Q: What chemical problem does this site pose?

A: The target, a HicB-like antitoxin domain-containing protein from the Terrabacteria group, presents strands, helices and loops where greasy side chains lie among charged ones. A binder must cover the former without stranding the latter away from water. All structures and outcomes here are computed, so real binding may differ.

Q: The target sequence is: MQKITSNLPLSYYMELKYQIILIPDPSGGYVATIEELPGCLSQGDSIEEALDNIAEAKELWLECTYENKQEIELPRTSGNFERYIIRYI

The starting binder, a nanobody, is: QVQLQESGGGLVQAGGSLRLSCAASERLSSILLIGWFRQAPGREREFLAQIFLSFGITYYAESVKDRTTISRDNAKNTVYLEMNNLNADDTGIYFCAAIPRRSSKVYVGYDYWGQGTQVTVSS

A model of the two together, with the target as the first chain:
């Protein structure tokens, strides 16, 4: 697992392309999560809302972790494309 | 408020296995996500595994995924962590943590943490 211990700027991490997992919630709507960022997740009434909200969750997660000087796991799938998968239960 | 209690720690022989329990004060159906972490002396806390409780979907840190299993028992309000082939680097305090279901739309980390249980691997 690759972790960052260098002093790269926060903007570097904000531009990383993490895969997003969308999960239809049995109670309605969707949950979105970024697996490499433990505890980073969002909810929305639609896919679009969940994706908008996970973008906010990612930003806040990275800011908090960066400011606390904690390690940030890089995306396991390298690339320059944003991707998401819908996982049905 | 969710309260979490870890158990199952102690002294383990190298090459052996651990099975930790995380008992929750509420039904697992009221909890969105439970995760396991550990912290060795002088090191930062390390993520190990998490499980979405409504979905049963699991995710493991790459460094431990080949020897680690997270599971749950809804009737007992308990989540388990099993890890095999232990070595000295696995020594540390193991914590479970939870994100409860709530009305907010954006979650940025685990809210509730157990007290931790010590695991010591001897050779």
């Amino acid at each position: 697992m690759q972790k960052i211990t260098s002093n790269l700027p926060l903007s570097y991490y904000m531009e990383l392309k993490y895969q997003i997992i969308l999960i239809p919630d049995p109670s309605g709507g969707y949950v979105a999560t970024i697996e490499e960022l433990p505890g980073c997740l969002s909810q929305g009434d639609s896919i679009e809302e969940a994706l908008d909200n996970i973008a906010e969750a990612k930003e806040l997660w990275l800011e908090c972790t960066y400011e606390n000087k904690q390690e940030i796991e890089l995306p396991r799938t390298s690339g320059n494309f944003e991707r998401y998968i819908i996982r049905y239960i | 408020q969710v309260q979490l209690q870890e158990s199952g720690g102690g002294l383990v022989q190298a090459g052996g296995s651990l099975r930790l329990s995380c008992a929750a004060s509420e039904r697992l159906s009221s909890i969105l996500l439970i995760g396991w972490f550990r912290q060795a002396p002088g090191r930062e806390r390390e993520f190990l595994a998490q499980i979405f409780l409504s979905f049963g979907i699991t995710y493991y840190a790459e460094s431990v995924k080949d020897r680690t299993t997270i599971s749950r028992d809804n009737a007992k309000n308990t989540v388990y962590l099993e890890m095999n082939n232990l070595n000295a680097d696995d020594t540390g305090i193991y914590f479970c943590a939870a994100i409860p279901r709530r009305s907010s739309k954006v979650y940025v980390g685990y809210d509730y943490w157990g007290q931790g249980t010590q695991v010591t691997v001897s050779s």

Numbering runs sequentially along each chain, without an antibody scheme. In the binder's CDR2, Y59 lies against target E35, E36 and R76, hydrogen bonding to R76. In CDR3, Y110 covers target P38 and G39. Does Y59N/Y110H improve the fit?

A: No, predicted binding worsens. N59 reaches only target E35, bonding to its backbone, and H110 keeps only P38. Either loss of coverage could be responsible.

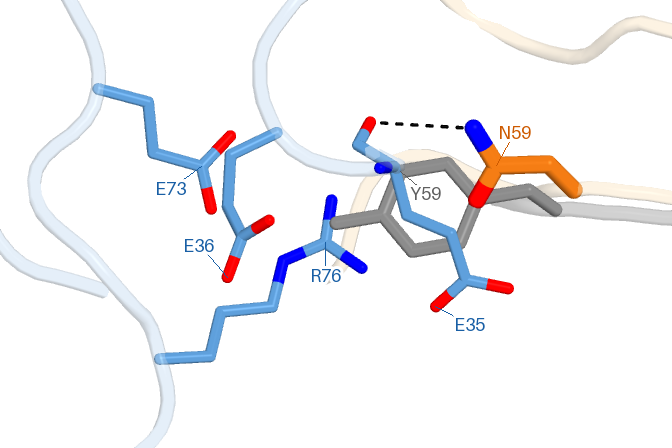
Y59N beside target E35, E36, E73 and R76, with the old side chain gray, the new one orange and target residues blue. These views use one predicted model apiece and draw its polar contacts as dashes; a bond that most other predictions lack is treated as absent in the text.

Q: L33, in CDR1, only grazes target G39 and L41. How does L33N rank against the start?

A: Above it in the predictions, so it becomes the working design. N33 has no steady target contact, but binder F52, S54 and I99 gain target I23, P26 and L41 respectively, while binder F55 loses V31. The benefit may be indirect, through the loops settling differently.

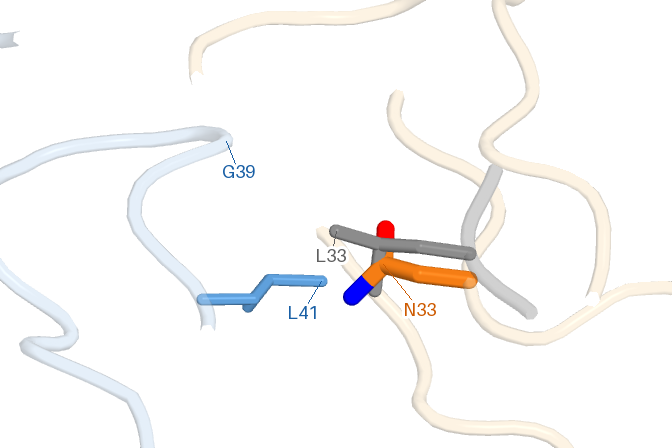
L33N near target G39 and L41.

Q: Y59 still meets target E35, E36 and R76, and Y110 target P38 and G39. Should we expect Y59D/Y110T to help?

A: No, expect a steep decline. The model cannot place this binder reliably, so contacts offer no explanation. Removing both rings and bringing an acid near target glutamates are plausible costs.

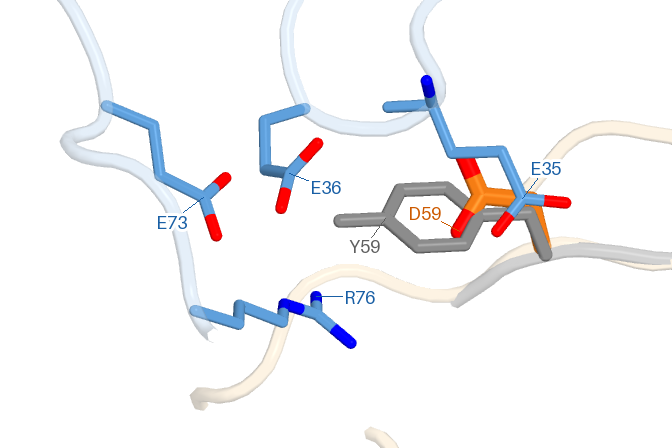
Y59D, overlaid on the earlier design's pose, with target E35, E36, E73 and R76.

Q: I57, in CDR2, touches target I23 and R87. K105, in CDR3, bonds backbone to backbone with target Q43. Does I57E/K105G improve complementarity?

A: Yes, predicted binding improves, and both changes enter the working design. E57 forms a salt bridge with target R87, and G105 keeps the backbone bond, which needs no side chain. The charge pair or glycine's flexibility may help, but their effects are not separated.

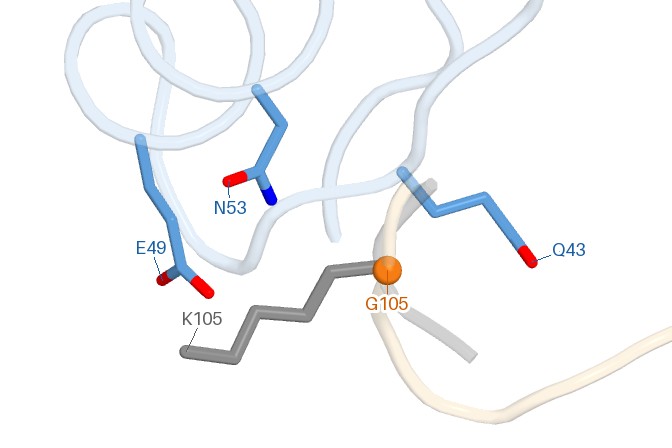
K105G with target Q43, E49 and N53.

Q: F55, in CDR2, rests against target I23, V31 and I89. Where does F55R rank?

A: Below the working design, as modelled. R55 merely brushes target I23. It probably gives up hydrophobic contact without finding a partner for its charge.

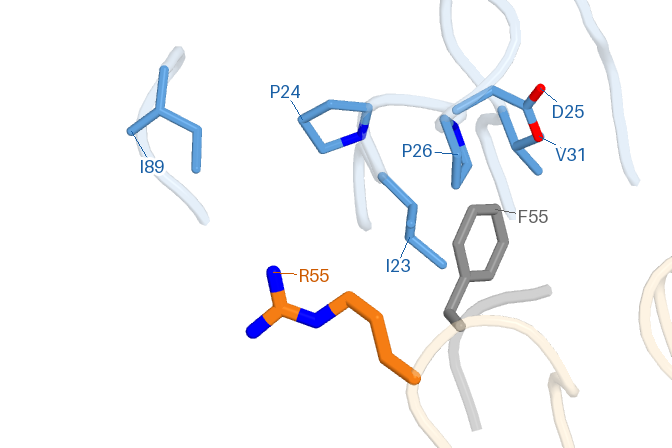
F55R with target I23, D25, V31 and I89.

Q: F55 covers that same patch, E57 pairs with target R87, and S103 in CDR3 has no steady contact. Would F55E/E57L/S103P be an improvement?

A: No, expect a large decline. E55 touches target I23 and I89, L57 touches I23 and R87, and P103 skims Q43. The salt bridge goes, and binder Y107 loses some contact with Q43. Proline may distort CDR3, but no single change can be blamed.

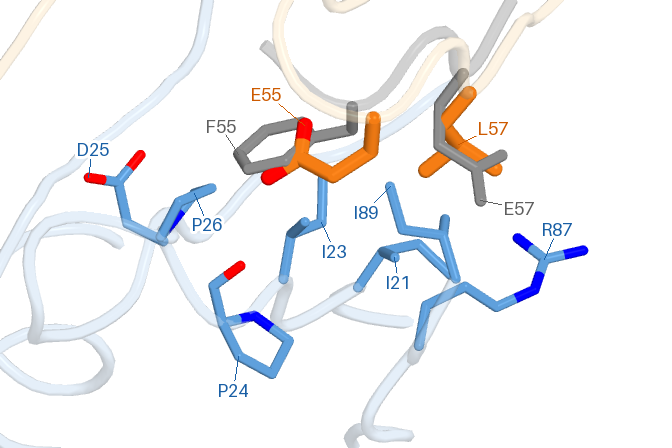
F55E and E57L with target I23, R87 and I89.

Q: F52, in CDR2, touches target T33 and L41. Y107, in CDR3, lies along target L41, S42 and Q43, hydrogen bonding to Q43 and the L41 backbone. Does F52Y/Y107R fit better?

A: No, predicted binding is much worse. Y52 meets target I23 and hydrogen bonds to T33. R107 retains L41 but loses S42 and Q43. Arginine may cover this strand poorly, though Y52 could contribute to the decline.

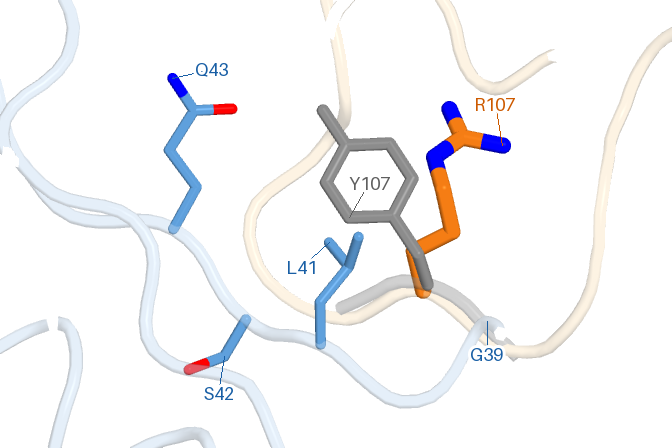
Y107R with target L41, S42 and Q43.

Q: E57 forms the salt bridge to target R87. How does E57D compare?

A: About level in the predictions, and the working design keeps E57. Aspartate makes the same bridge, suggesting that this pairing tolerates a shorter reach.

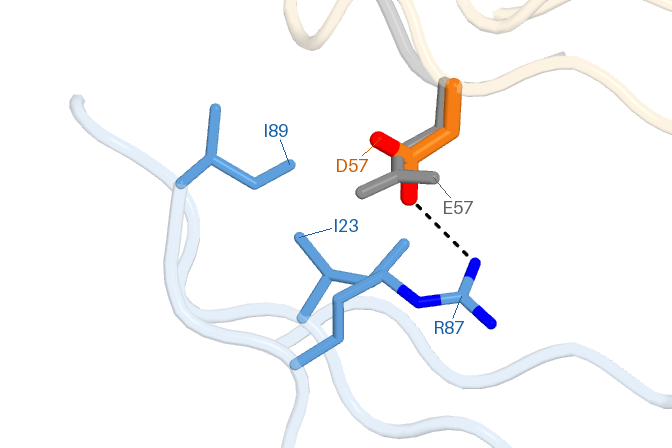
E57D with target I23, R87 and I89.

Q: Y107 lines the target strand and hydrogen bonds to Q43 there. Should we expect a gain from Y107F?

A: No, expect a decline. F107 preserves the ring contacts and the backbone bond but loses the hydrogen bond to target Q43. Only a hydroxyl is removed, so that bond probably matters.

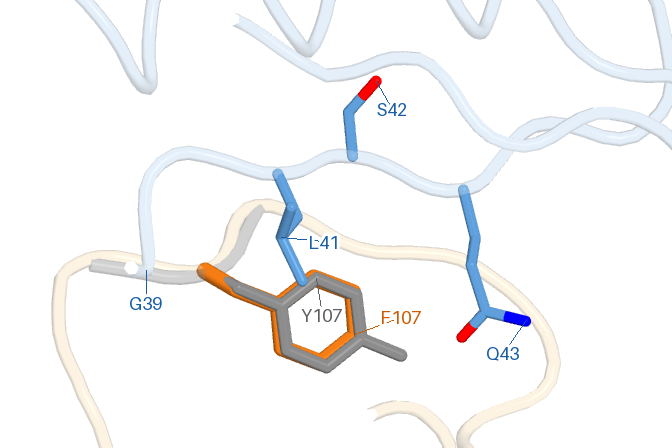
Y107F with target L41, S42 and Q43.

Q: F55 contacts target I23, V31 and I89, Y59 contacts target E35, E36 and R76, and Y110 covers target P38 and G39. Does F55W/Y59F/Y110H improve the interface?

A: No, modelled binding weakens. W55 meets target P26 and I89 and bonds to the P24 backbone. F59 shifts to target I21, E35 and R87, while H110 only grazes G39. Both F59 and the backbone of binder Y60 lack the earlier bonds to target R76, one possible cost among several.

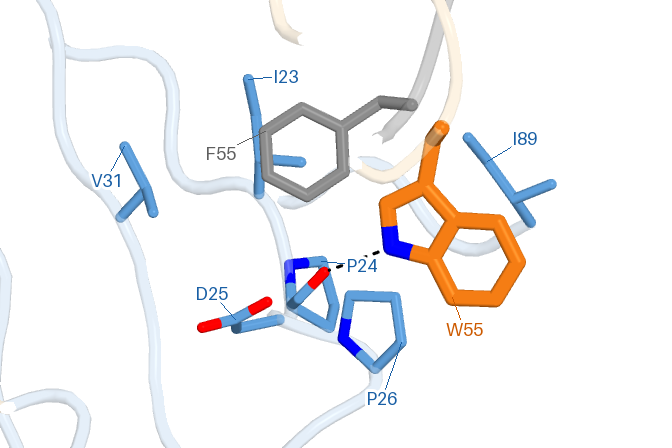
F55W with target I23, P24, P26, V31 and I89.

Q: S104, in CDR3, lightly touches target Q43, to which Y107 hydrogen bonds. Where does S104N/Y107F rank?

A: Below the working design, by prediction. N104 remains marginal, and F107 again lacks the bond to target Q43. Asparagine apparently cannot compensate.

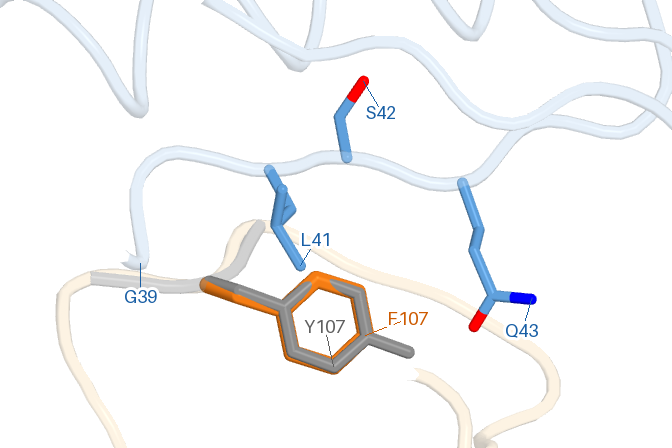
Y107F beside target L41, S42 and Q43.

Q: Y59 sits against both the target's acidic E35 and E36 and its basic R76. Should Y59K improve the binder?

A: No, expect a sharp decline. K59 bonds to the backbone of target E35 but brings positive charge near R76. Binder Y60 loses its bond to R76, and binder Y110 loses target P38. Repulsion may add to the loss of tyrosine, whose ring and hydroxyl seem suited to these mixed charges.

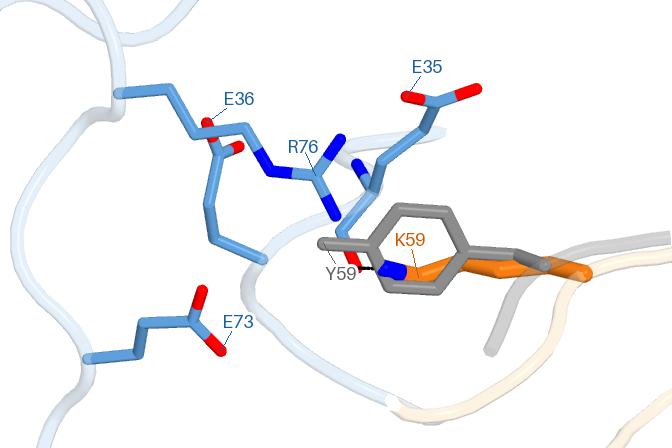
Y59K with target E35, E36, E73 and R76.

Q: L32, in CDR1, leans on target L41. Does L32P improve complementarity?

A: No, predicted binding falls greatly. P32 has no steady target contact. It removes a leucine-to-leucine contact and may also bend the loop unfavorably.

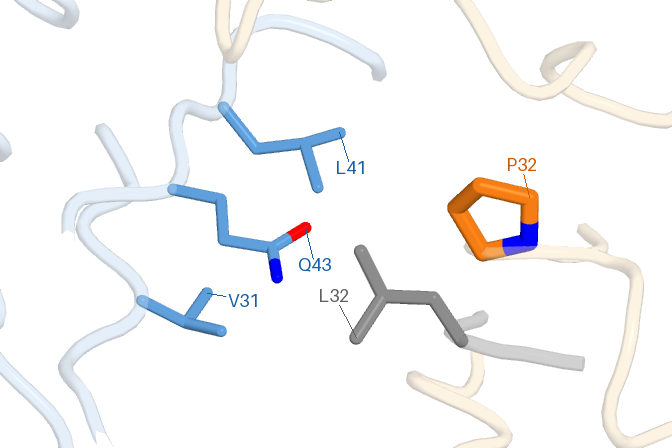
L32P with target V31, L41 and Q43.

Q: I99, in CDR3, also touches target L41. How does I99V rank?

A: Lower, as computed. V99 still meets target L41, so the contacts do not explain the drop. The smaller side chain may fill the space less well.

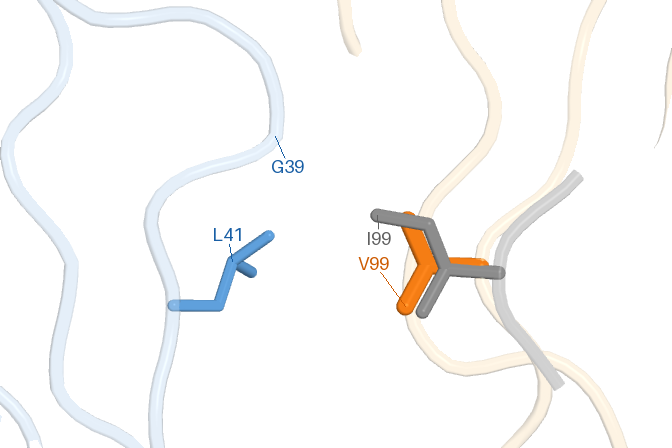
I99V with target G39 and L41.

Q: S54, in CDR2, skims target D25 and P26, and E57 pairs with target R87. Should we expect S54H/E57T to help?

A: No, expect a large decline. H54 rests on target P26, and T57 touches R87 without a salt bridge. Binder F55 also loses target V31. The missing charge pair or the added bulk at 54 could be the cause.

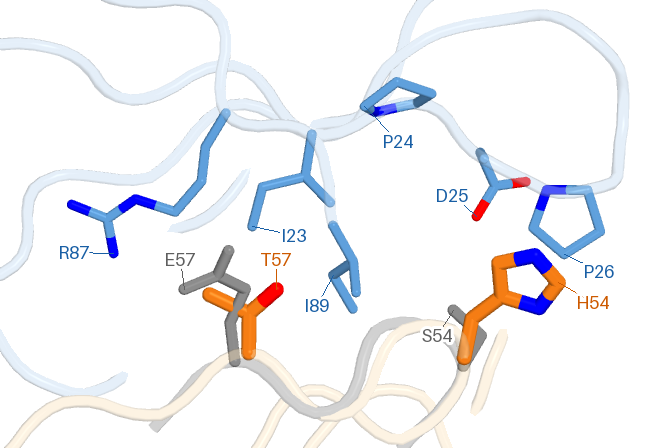
S54H and E57T with target D25, P26 and R87.

Q: F52 touches target T33 and L41, F55 touches target I23, V31 and I89, and E57 pairs with target R87. Does F52L/F55E/E57L improve the fit?

A: Yes, predicted binding improves, making this the working design. L52 meets target I23 and V31, E55 meets I23, and L57 reaches I21. Binder L32 gains target V31, and binder Y59 adds a hydrogen bond to target E73. CDR2 seems to settle differently, with leucines covering the hydrophobic strands. F55E/E57L fares badly alongside S103P, so context matters, but whether adding L52 or retaining S103 makes the difference is unresolved.

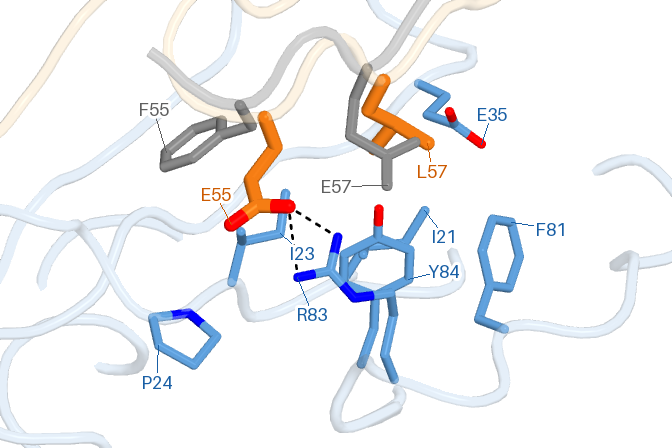
F55E and E57L with target I21, I23, P24 and E35.

Q: In CDR3, V106 touches target N53, E56 and A57, Y107 lines target L41 through Q43, and G109 bonds backbone to backbone with target G39. Where does V106L/Y107T/G109T rank?

A: Far below the working design in the predictions. L106 loses target N53, T107 keeps only its backbone bond to L41, and T109 loses the bond to G39. Losing the ring or crowding the glycine position could each disturb the loop's fit.

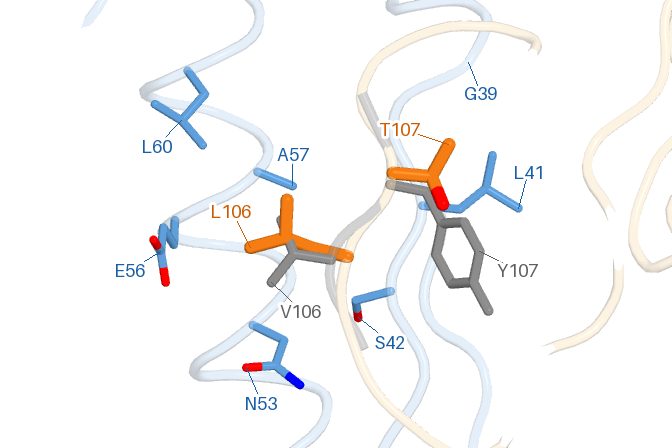
Y107T and V106L with target L41, S42, N53, E56 and A57.

Q: Which design is best overall?

A: The one carrying L33N, F52L, F55E, I57L and K105G relative to the start. It is predicted to bind far better, with a confidently modelled interface.

Its sequence is: QVQLQESGGGLVQAGGSLRLSCAASERLSSILNIGWFRQAPGREREFLAQILLSEGLTYYAESVKDRTTISRDNAKNTVYLEMNNLNADDTGIYFCAAIPRRSSGVYVGYDYWGQGTQVTVSS

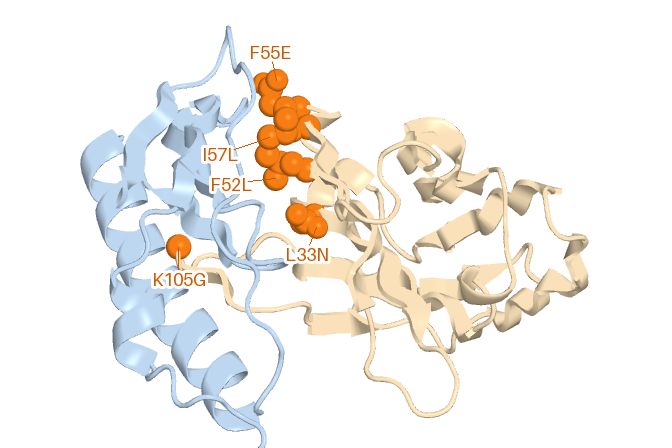
The final complex, with the target pale blue, the binder pale orange and side chains that differ from the start as orange spheres.

Q: What does this target want from a binder?

A: The predictions favor a CDR3 whose backbone bonds to target Q43, L41 and G39 through binder G105, Y107 and G109. Tyrosine at 107 supplies both a ring and a useful hydroxyl. Binder V106 and V108 cover the helical surface, including target A57, L60 and W61, and binder Y110 covers target P38 and G39, though none of these three is tested alone.

They also favor tyrosine at binder 59, bonding to target E73 and R76, with binder Y60 and E62 also holding R76. Leucine is preferred to proline at 32, isoleucine to valine at 99, and asparagine to leucine at 33. Binder positions 52, 55 and 57 are best judged together: either two phenylalanines with an acid facing target R87 or, better in the model, leucines at 52 and 57 with glutamate at 55, covering target I21, I23 and V31.

The predictions argue against positive charge at binder 55 or 59, proline at 32, and replacing either Y59 or Y107.